User: The target is the bacterial UPF0250 protein PG1C_00135.

Target sequence: MDKPTLIDFPCDFPLKIMGAHADDFAQTIASVVIKHAPEFDAATMTMRPSRAGNYLALTCTVRATSQTQLDALYLELGAHPMVKVVL

Starting nanobody, numbered sequentially along its chain: QLQLVESGGGLVQAGGSLRLSCTASGSARSMGWFRQGPGKEREFVASITVSSGNTYYADSVKGRFTISRDNAKNTLYLQMNSLKSEDTAVYYCAALVERPSSYAEIHWGKGTRVTVSS

Folding the sequences together gives this model.
Amino acid sequence: MDKPTLIDFPCDFPLKIMGAHADDFAQTIASVVIKHAPEFDAATMTMRPSRAGNYLALTCTVRATSQTQLDALYLELGAHPMVKVVL
Amino acid sequence: QLQLVESGGGLVQAGGSLRLSCTASGSARSMGWFRQGPGKEREFVASITVSSGNTYYADSVKGRFTISRDNAKNTLYLQMNSLKSEDTAVYYCAALVERPSSYAEIHWGKGTRVTVSS
């Protein structure tokens, strides 16, 4: 996925989220994604622990329909207390 | 590095109004407000896309808070009306800046405290 200033909407945008090693991390992040992208299917989400086991890495591929939607989602994810970084 | 400076916080009676400001030292694609109440996690309040002016609000503030921006002054505002005790929080300005190697980078202000008394 190329991330230049020119994103053609709609698109399938892969969000990469790293954060808390907790059983409810994936469920919690999926609920935030669904708030902004109601058609998101949480079954398509991938998750793996970091090599040391201290963090979880999620990939959520969302159907992004506008800059406003994607930016609001990115802001909410980036501010989430369980989230260390969103790429 | 982008710097964000909030102002306008203070003590206000329930039902009252406050206007928060956030001045940015550089360009952002989107900006927003977040808040963290006593003993609570930080939560999203509102955001605005700089180029379009399109806004997005958390359900808890819709109809009471208005996010806006003065592009010439590079300043973000949050007009808070009909304030309730549950609006008591430290309010943070956030800016989303484009990055070549990722979707974006989020920059945070230091926060401004709002206390709503009954």
């Amino acid at each position: 996925m190329d991330k230049p200033t020119l994103i053609d909407f709609p698109c399938d945008f892969p969000l990469k989220i790293m954060g808390a090693h907790a059983d409810d991390f994936a469920q919690t992040i999926a609920s935030v994604v669904i708030k902004h992208a109601p058609e998101f299917d949480a079954a398509t989400m991938t998750m793996r622990p970091s090599r040391a086991g201290n963090y979880l890495a999620l990939t959520c591929t969302v159907r992004a329909t506008s800059q406003t939607q994607l930016d609001a989602l990115y802001l909410e994810l980036g501010a989430h207390p369980m989230v260390k970084v969103v790429l | 590095q982008l710097q964000l400076v909030e102002s306008g916080g203070g003590l206000v009676q329930a039902g009252g109004s406050l206007r928060l400001s956030c001045t940015a030292s550089g360009s952002a694609r989107s900006m927003g407000w977040f808040r963290q109440g006593p003993g609570k996690e930080r939560e999203f309040v509102a955001s605005i896309t700089v180029s379009s002016g399109n806004t997005y609000y958390a359900d808890s503030v819709k109809g009471r808070f208005t996010i806006s921006r003065d592009n010439a002054k590079n300043t973000l505002y949050l007009q808070m009306n009909s304030l309730k005790s549950e609006d008591t929080a430290v309010y943070y300005c956030a800016a989303l800046v484009e990055r070549p190697s990722s979707y974006a980078e989020i920059h945070w202000g230091k926060g401004t405290r709002v206390t709503v008394s009954s």

Model: All structures and binding outcomes here are computed predictions, not measurements.

User: The binder's Glu98, in its CDR3 loop, only grazes target Thr5. If I introduce Glu98→Phe, does predicted binding go down?

Model: No, it is predicted to go up, so Phe98 is carried forward. The ring rests against target Lys3 and Tyr74, probably covering surface that suits a carboxylate poorly. Elsewhere, binder Ala104 gains a backbone hydrogen bond with target Val86, and binder Phe44 meets target Ala72. Binder Ser30 loses its hydrogen bond to target Asp71, and binder Tyr103 leaves target Tyr74.

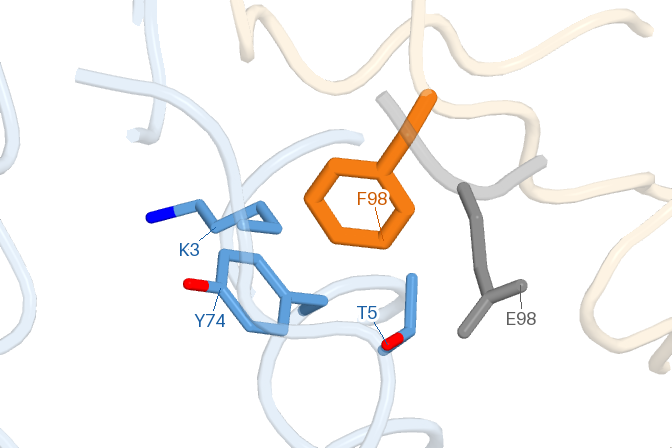
Glu98→Phe, with the old side chain in gray, the new one in orange, and target Lys3, Thr5 and Tyr74 in blue. Only one of the repeated predictions is pictured each time, with dashes for its possible hydrogen bonds; the text goes by what most predictions agree on, which may be fewer bonds.

User: Binder Ala104 now touches target Tyr74 and Val86, pairing with the latter's backbone. Briefly: Ala104→Leu and predicted binding?

Model: It is predicted to impair binding severely, so alanine stays. No reliable bound arrangement emerges. Backbone pairing draws the loop close to the target strand, which may leave room for little more than a methyl group.

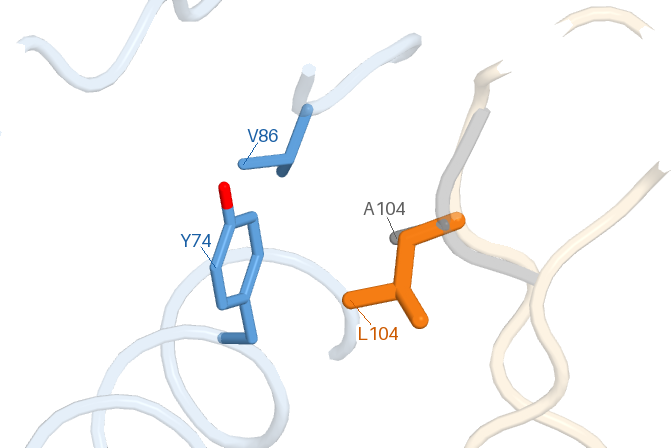
Ala104→Leu overlaid on the earlier design's pose, with target Tyr74 and Val86.

User: Binder Phe98 lies against target Lys3 and Tyr74. Is Phe98→Leu something I'd regret ordering?

Model: Probably; predicted binding gets much worse, and the binder's placement becomes uncertain. Leucine is also hydrophobic, so the size or flat face of the ring seems to matter.

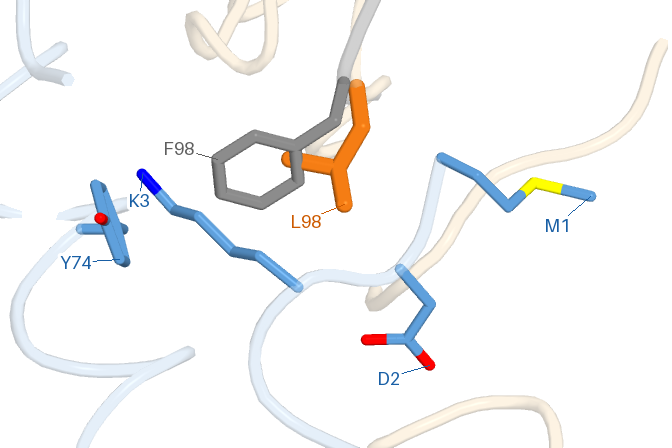
Phe98→Leu with target Met1, Asp2, Lys3 and Tyr74.

User: Ser30, in the binder's CDR1, sits against Asp71 on a target helix. Where does Ser30→Lys stand relative to the best design so far?

Model: Far behind in predicted binding, with no dependable model of the complex. A positive charge beside aspartate sounds attractive, but lysine may simply be too long for a position this close to the helix.

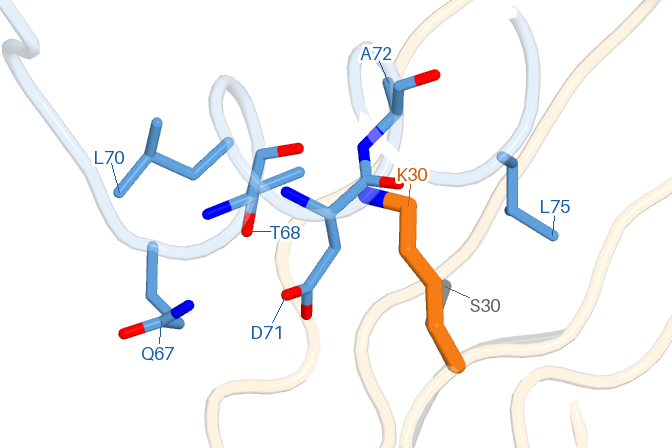
Ser30→Lys overlaid on the earlier design's pose, with target Gln67, Thr68, Asp71 and Leu75 among the residues drawn.

User: Thr49, in the binder's CDR2, hydrogen-bonds to target Thr68 and Asp71. Should I prioritize Thr49→Ser?

Model: No, deprioritize it; computed binding falls sharply. The design cannot be placed with confidence, although serine keeps the hydroxyl. Threonine's methyl group may hold that hydroxyl in the orientation its hydrogen bonds need.

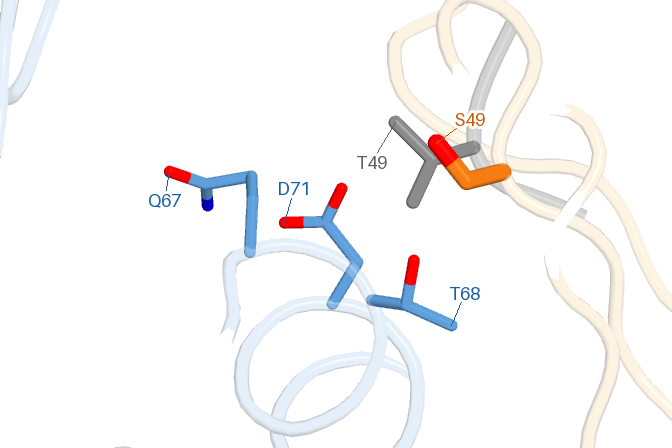
Thr49→Ser with target Gln67, Thr68 and Asp71.

User: Leu96, near the start of the binder's CDR3, nestles against target Asp71, Tyr74 and Leu75. If I introduce Leu96→Ala, does predicted binding go down?

Model: Yes, it is predicted to drop steeply, and no convincing complex emerges. Those target residues span a turn of helix, and trimming leucine to a methyl group probably leaves a hollow over them, in the middle of the interface.

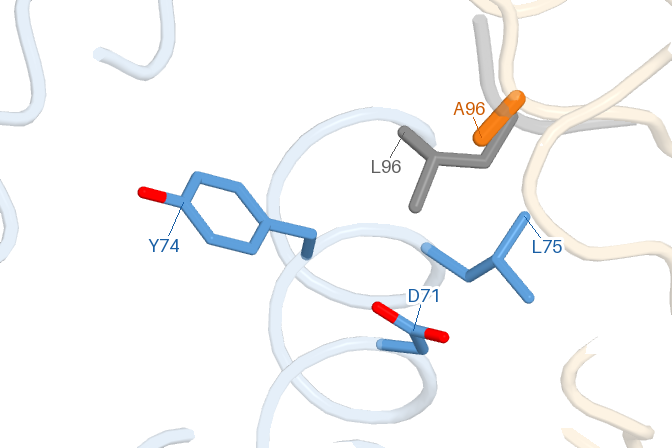
Leu96→Ala overlaid on the earlier design's pose, with target Asp71, Tyr74 and Leu75.

User: Tyr56, at the edge of the binder's CDR2, touches target His36 and Ala72 and hydrogen-bonds to that histidine. Briefly: Tyr56→Gln and predicted binding?

Model: A large predicted loss, with the binding geometry left unresolved. Glutamine can form hydrogen bonds too, but it likely cannot replace a broad, rigid ring lying across both target residues.

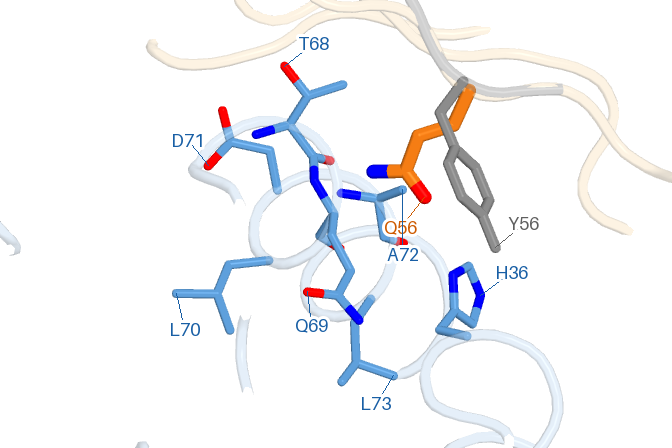
Tyr56→Gln overlaid on the earlier design's pose, with target His36 and Thr68 through Leu73.

User: Back to binder Ser30, against target Asp71. Would I regret ordering Ser30→Asn?

Model: Probably; binding is expected to get far worse. There is no trustworthy structure to inspect. Asparagine is neutral and shorter than lysine, yet both are larger than serine, which suggests crowding as their shared problem.

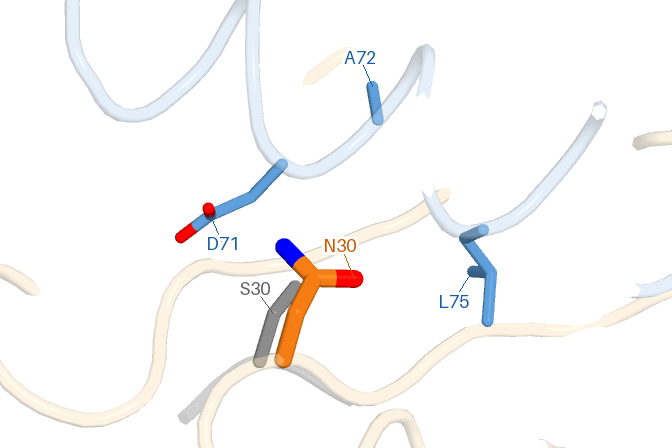
Ser30→Asn with target Asp71, Ala72 and Leu75.

User: Given the contacts of binder Phe98 with target Lys3 and Tyr74, where does Phe98→Val stand against the best design so far?

Model: Far behind in modelled binding, and without a well-defined position on the target. Short, branched valine probably cannot reach the surface that the ring covers. Glu98→Phe remains the only mutation kept up to here.

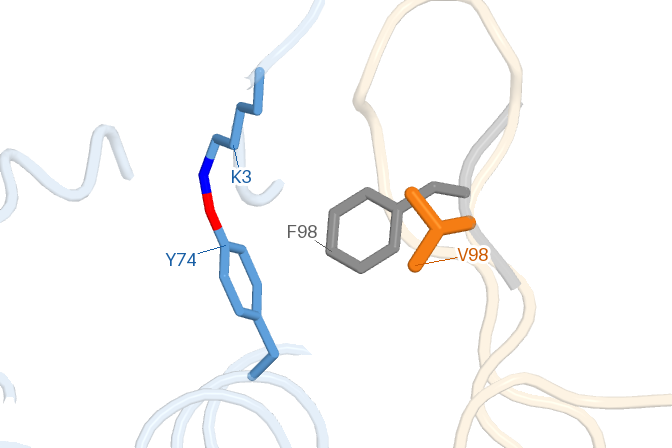
Phe98→Val with target Lys3 and Tyr74.

User: Ser102, in the binder's CDR3, hydrogen-bonds to the backbone of target Met1, Asp2 and Lys3, and leans on Asp2. Should I prioritize Ser102→Gly?

Model: Yes, prioritize it; predicted binding rises, and Gly102 joins Phe98 in the best design so far. The glycine only brushes target Val86 and Leu87, and binder Phe44 loses contact with target Ala72, so the contacts don't explain the gain. Perhaps glycine lets the loop turn more easily, while holding the target's possibly mobile N-terminus is worth little.

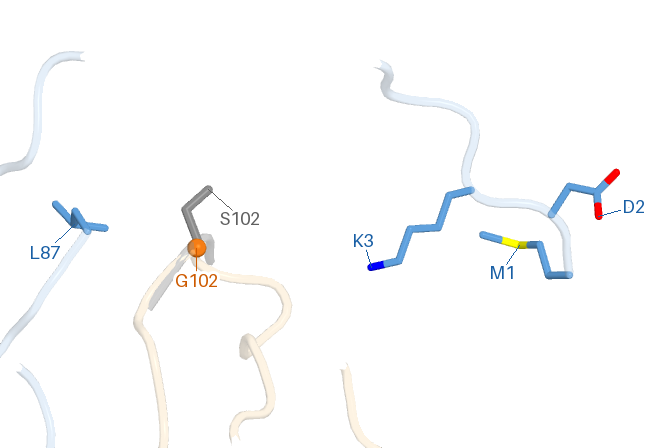
Ser102→Gly with target Met1, Asp2, Lys3 and Leu87.

User: Next door, binder Ser101 hardly reaches target Leu87. If I introduce Ser101→Gly, does predicted binding go down?

Model: No, it holds about steady in the prediction, and the mutation is not kept. Glycine makes the same faint contact, suggesting that the serine side chain contributes little.

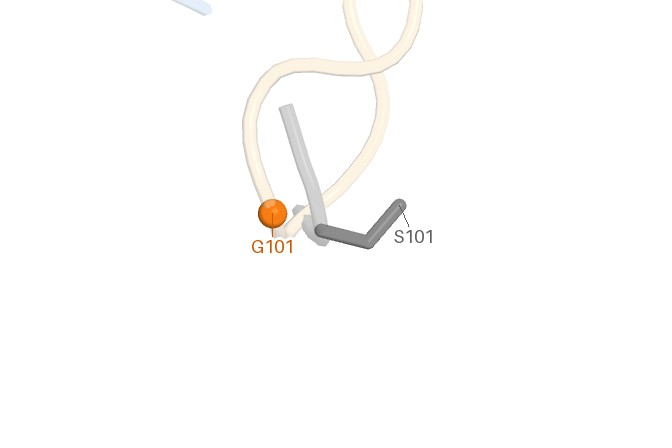
Ser101→Gly, with no target residue near enough to be drawn.

User: With Gly102 in place, binder Ala104 still touches target Val86 and pairs with its backbone. Briefly: Ala104→Leu and predicted binding in this design?

Model: It badly impairs predicted binding here too, again leaving no credible complex. Any freedom that the nearby glycine adds is apparently too little to fit leucine beside the target strand.

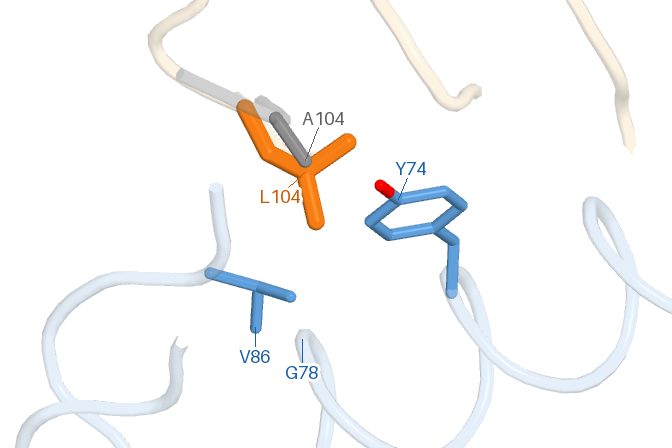
Ala104→Leu with target Tyr74, Gly78 and Val86.

User: Binder Ser30 still rests on target Asp71. Is Ser30→Ala something I'd regret ordering?

Model: No, it improves predicted binding and is carried forward with Phe98 and Gly102. Alanine touches the same Asp71, so the contacts alone give no reason. Serine no longer hydrogen-bonds to that residue, and alanine may avoid the cost of burying an unpaired hydroxyl while fitting where lysine and asparagine seem too large.

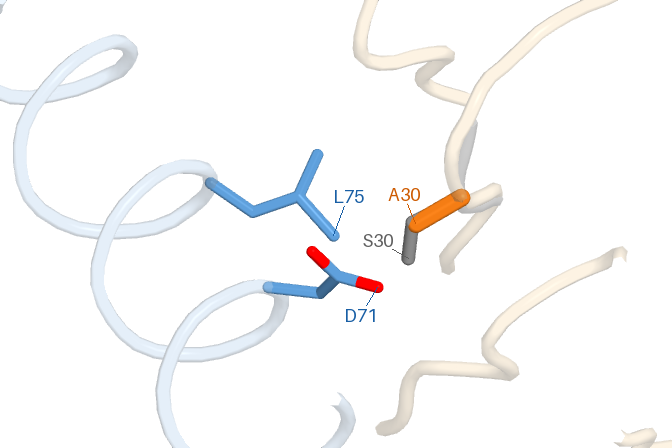
Ser30→Ala with target Asp71 and Leu75.

User: Binder Phe98 now lies against target Tyr74 alone. Where does Phe98→Tyr stand relative to the best design so far?

Model: Behind it in predicted binding. Tyrosine keeps that contact and adds a hydrogen bond to target Asp71, but binder Ala104 loses its packing against target Val86. Accommodating the hydroxyl may shift the loop, or cost more in displaced water than the new bond repays.

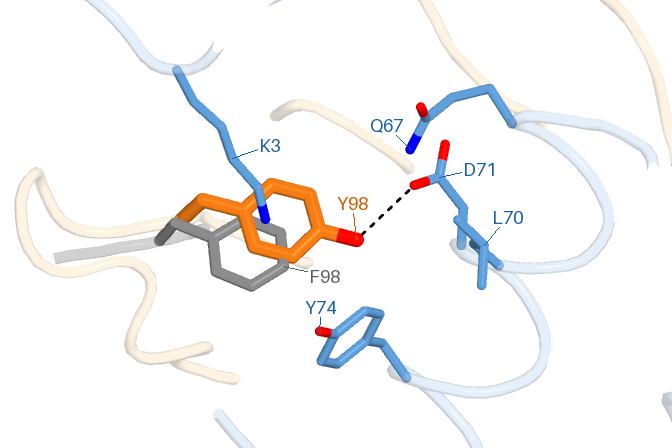
Phe98→Tyr with target Lys3, Gln67, Leu70, Asp71 and Tyr74.

User: In the current design, binder Tyr103 lies on Val85 and Leu87 of the target strand. Should I prioritize Tyr103→Phe?

Model: No particular reason to; computed binding is essentially unchanged, so tyrosine stays. Phenylalanine covers the same nonpolar residues, which suggests that the hydroxyl is dispensable.

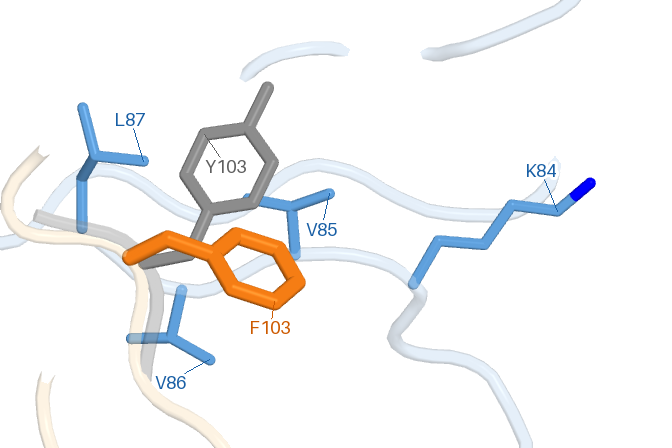
Tyr103→Phe with target Lys84, Val85, Val86 and Leu87.

User: Binder Phe98 still contacts target Tyr74. If I introduce Phe98→Leu with Ala30 and Gly102 present, does predicted binding go down?

Model: Yes, it is predicted to drop. This time the binder can be placed, but its Leu98 makes no consistent contact with the target. That supports the idea that it takes a ring to engage target Tyr74 from here.

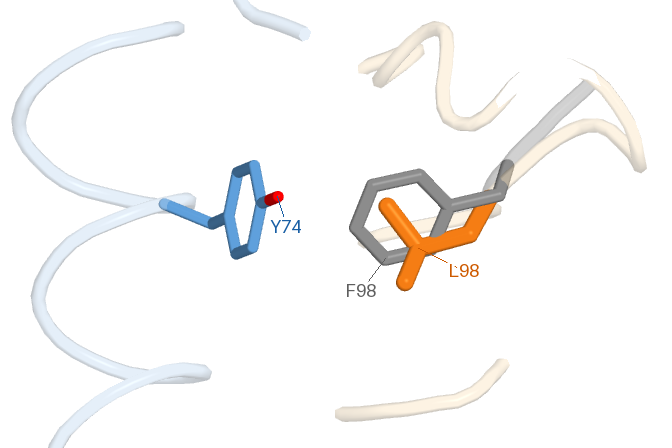
Phe98→Leu with target Tyr74.

User: Ile106, late in the binder's CDR3, touches target Leu75 and Gly78. Briefly: Ile106→Lys and predicted binding?

Model: It greatly weakens predicted binding. Lysine still touches target Gly78 and hydrogen-bonds to the backbone of target Gly78 and Val83, but it loses Leu75. Polar bonds from a flexible, charged side chain are probably a poor trade for that hydrophobic contact.

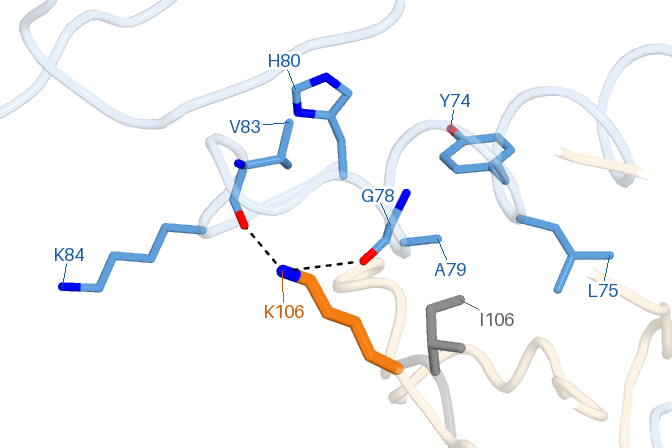
Ile106→Lys with target Leu75, Gly78, Val83 and their neighbours.

User: Which design is best overall?

Model: The one combining Ser30→Ala, Glu98→Phe and Ser102→Gly. It is predicted to bind far better than the starting nanobody, and its interface is modelled with confidence.

Final sequence: QLQLVESGGGLVQAGGSLRLSCTASGSARAMGWFRQGPGKEREFVASITVSSGNTYYADSVKGRFTISRDNAKNTLYLQMNSLKSEDTAVYYCAALVFRPSGYAEIHWGKGTRVTVSS

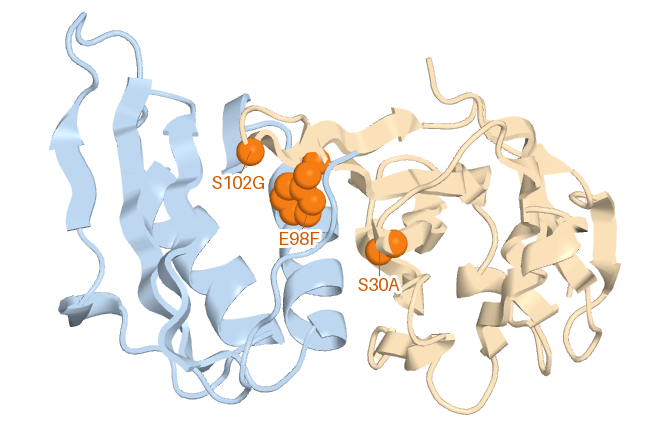
The whole final complex, with the target in pale blue, the binder in pale orange, and the side chains that differ from the start as orange spheres.

User: What does this target want from a binder?

Model: The predictions favor hydrophobic cover along the target helix from Gln67 to Ala79. Binder Leu96 and Phe98 meet target Tyr74, while binder Phe34, Leu96 and Ile106 surround target Leu75. Binder Phe44, Tyr56 and Trp108 extend the cover over target Glu76, Ala72, His36 and Ala79. Positions 96 and 106 appear to need sizeable nonpolar side chains, and 56 and 98 aromatic rings, with phenylalanine the best of those tried at 98.

At the polar end of that helix, the favored design has a salt bridge from binder Arg29 to target Asp71, and hydrogen bonds from binder Thr49 to target Thr68 and Asp71. Along the target strand, binder Ala104 pairs with the backbone of Val86, and either tyrosine or phenylalanine at binder position 103 covers target Val85 and Leu87. Small residues fare best at binder positions 30, 102 and 104.

The predictions argue against enlarging binder positions 30 or 104, trimming Thr49 or Leu96, removing the rings at 56 or 98, and putting lysine at 106. They also caution against choosing a mutation just because it adds a hydrogen bond, since at 98 and 106 such bonds come with lost packing and weaker predicted binding.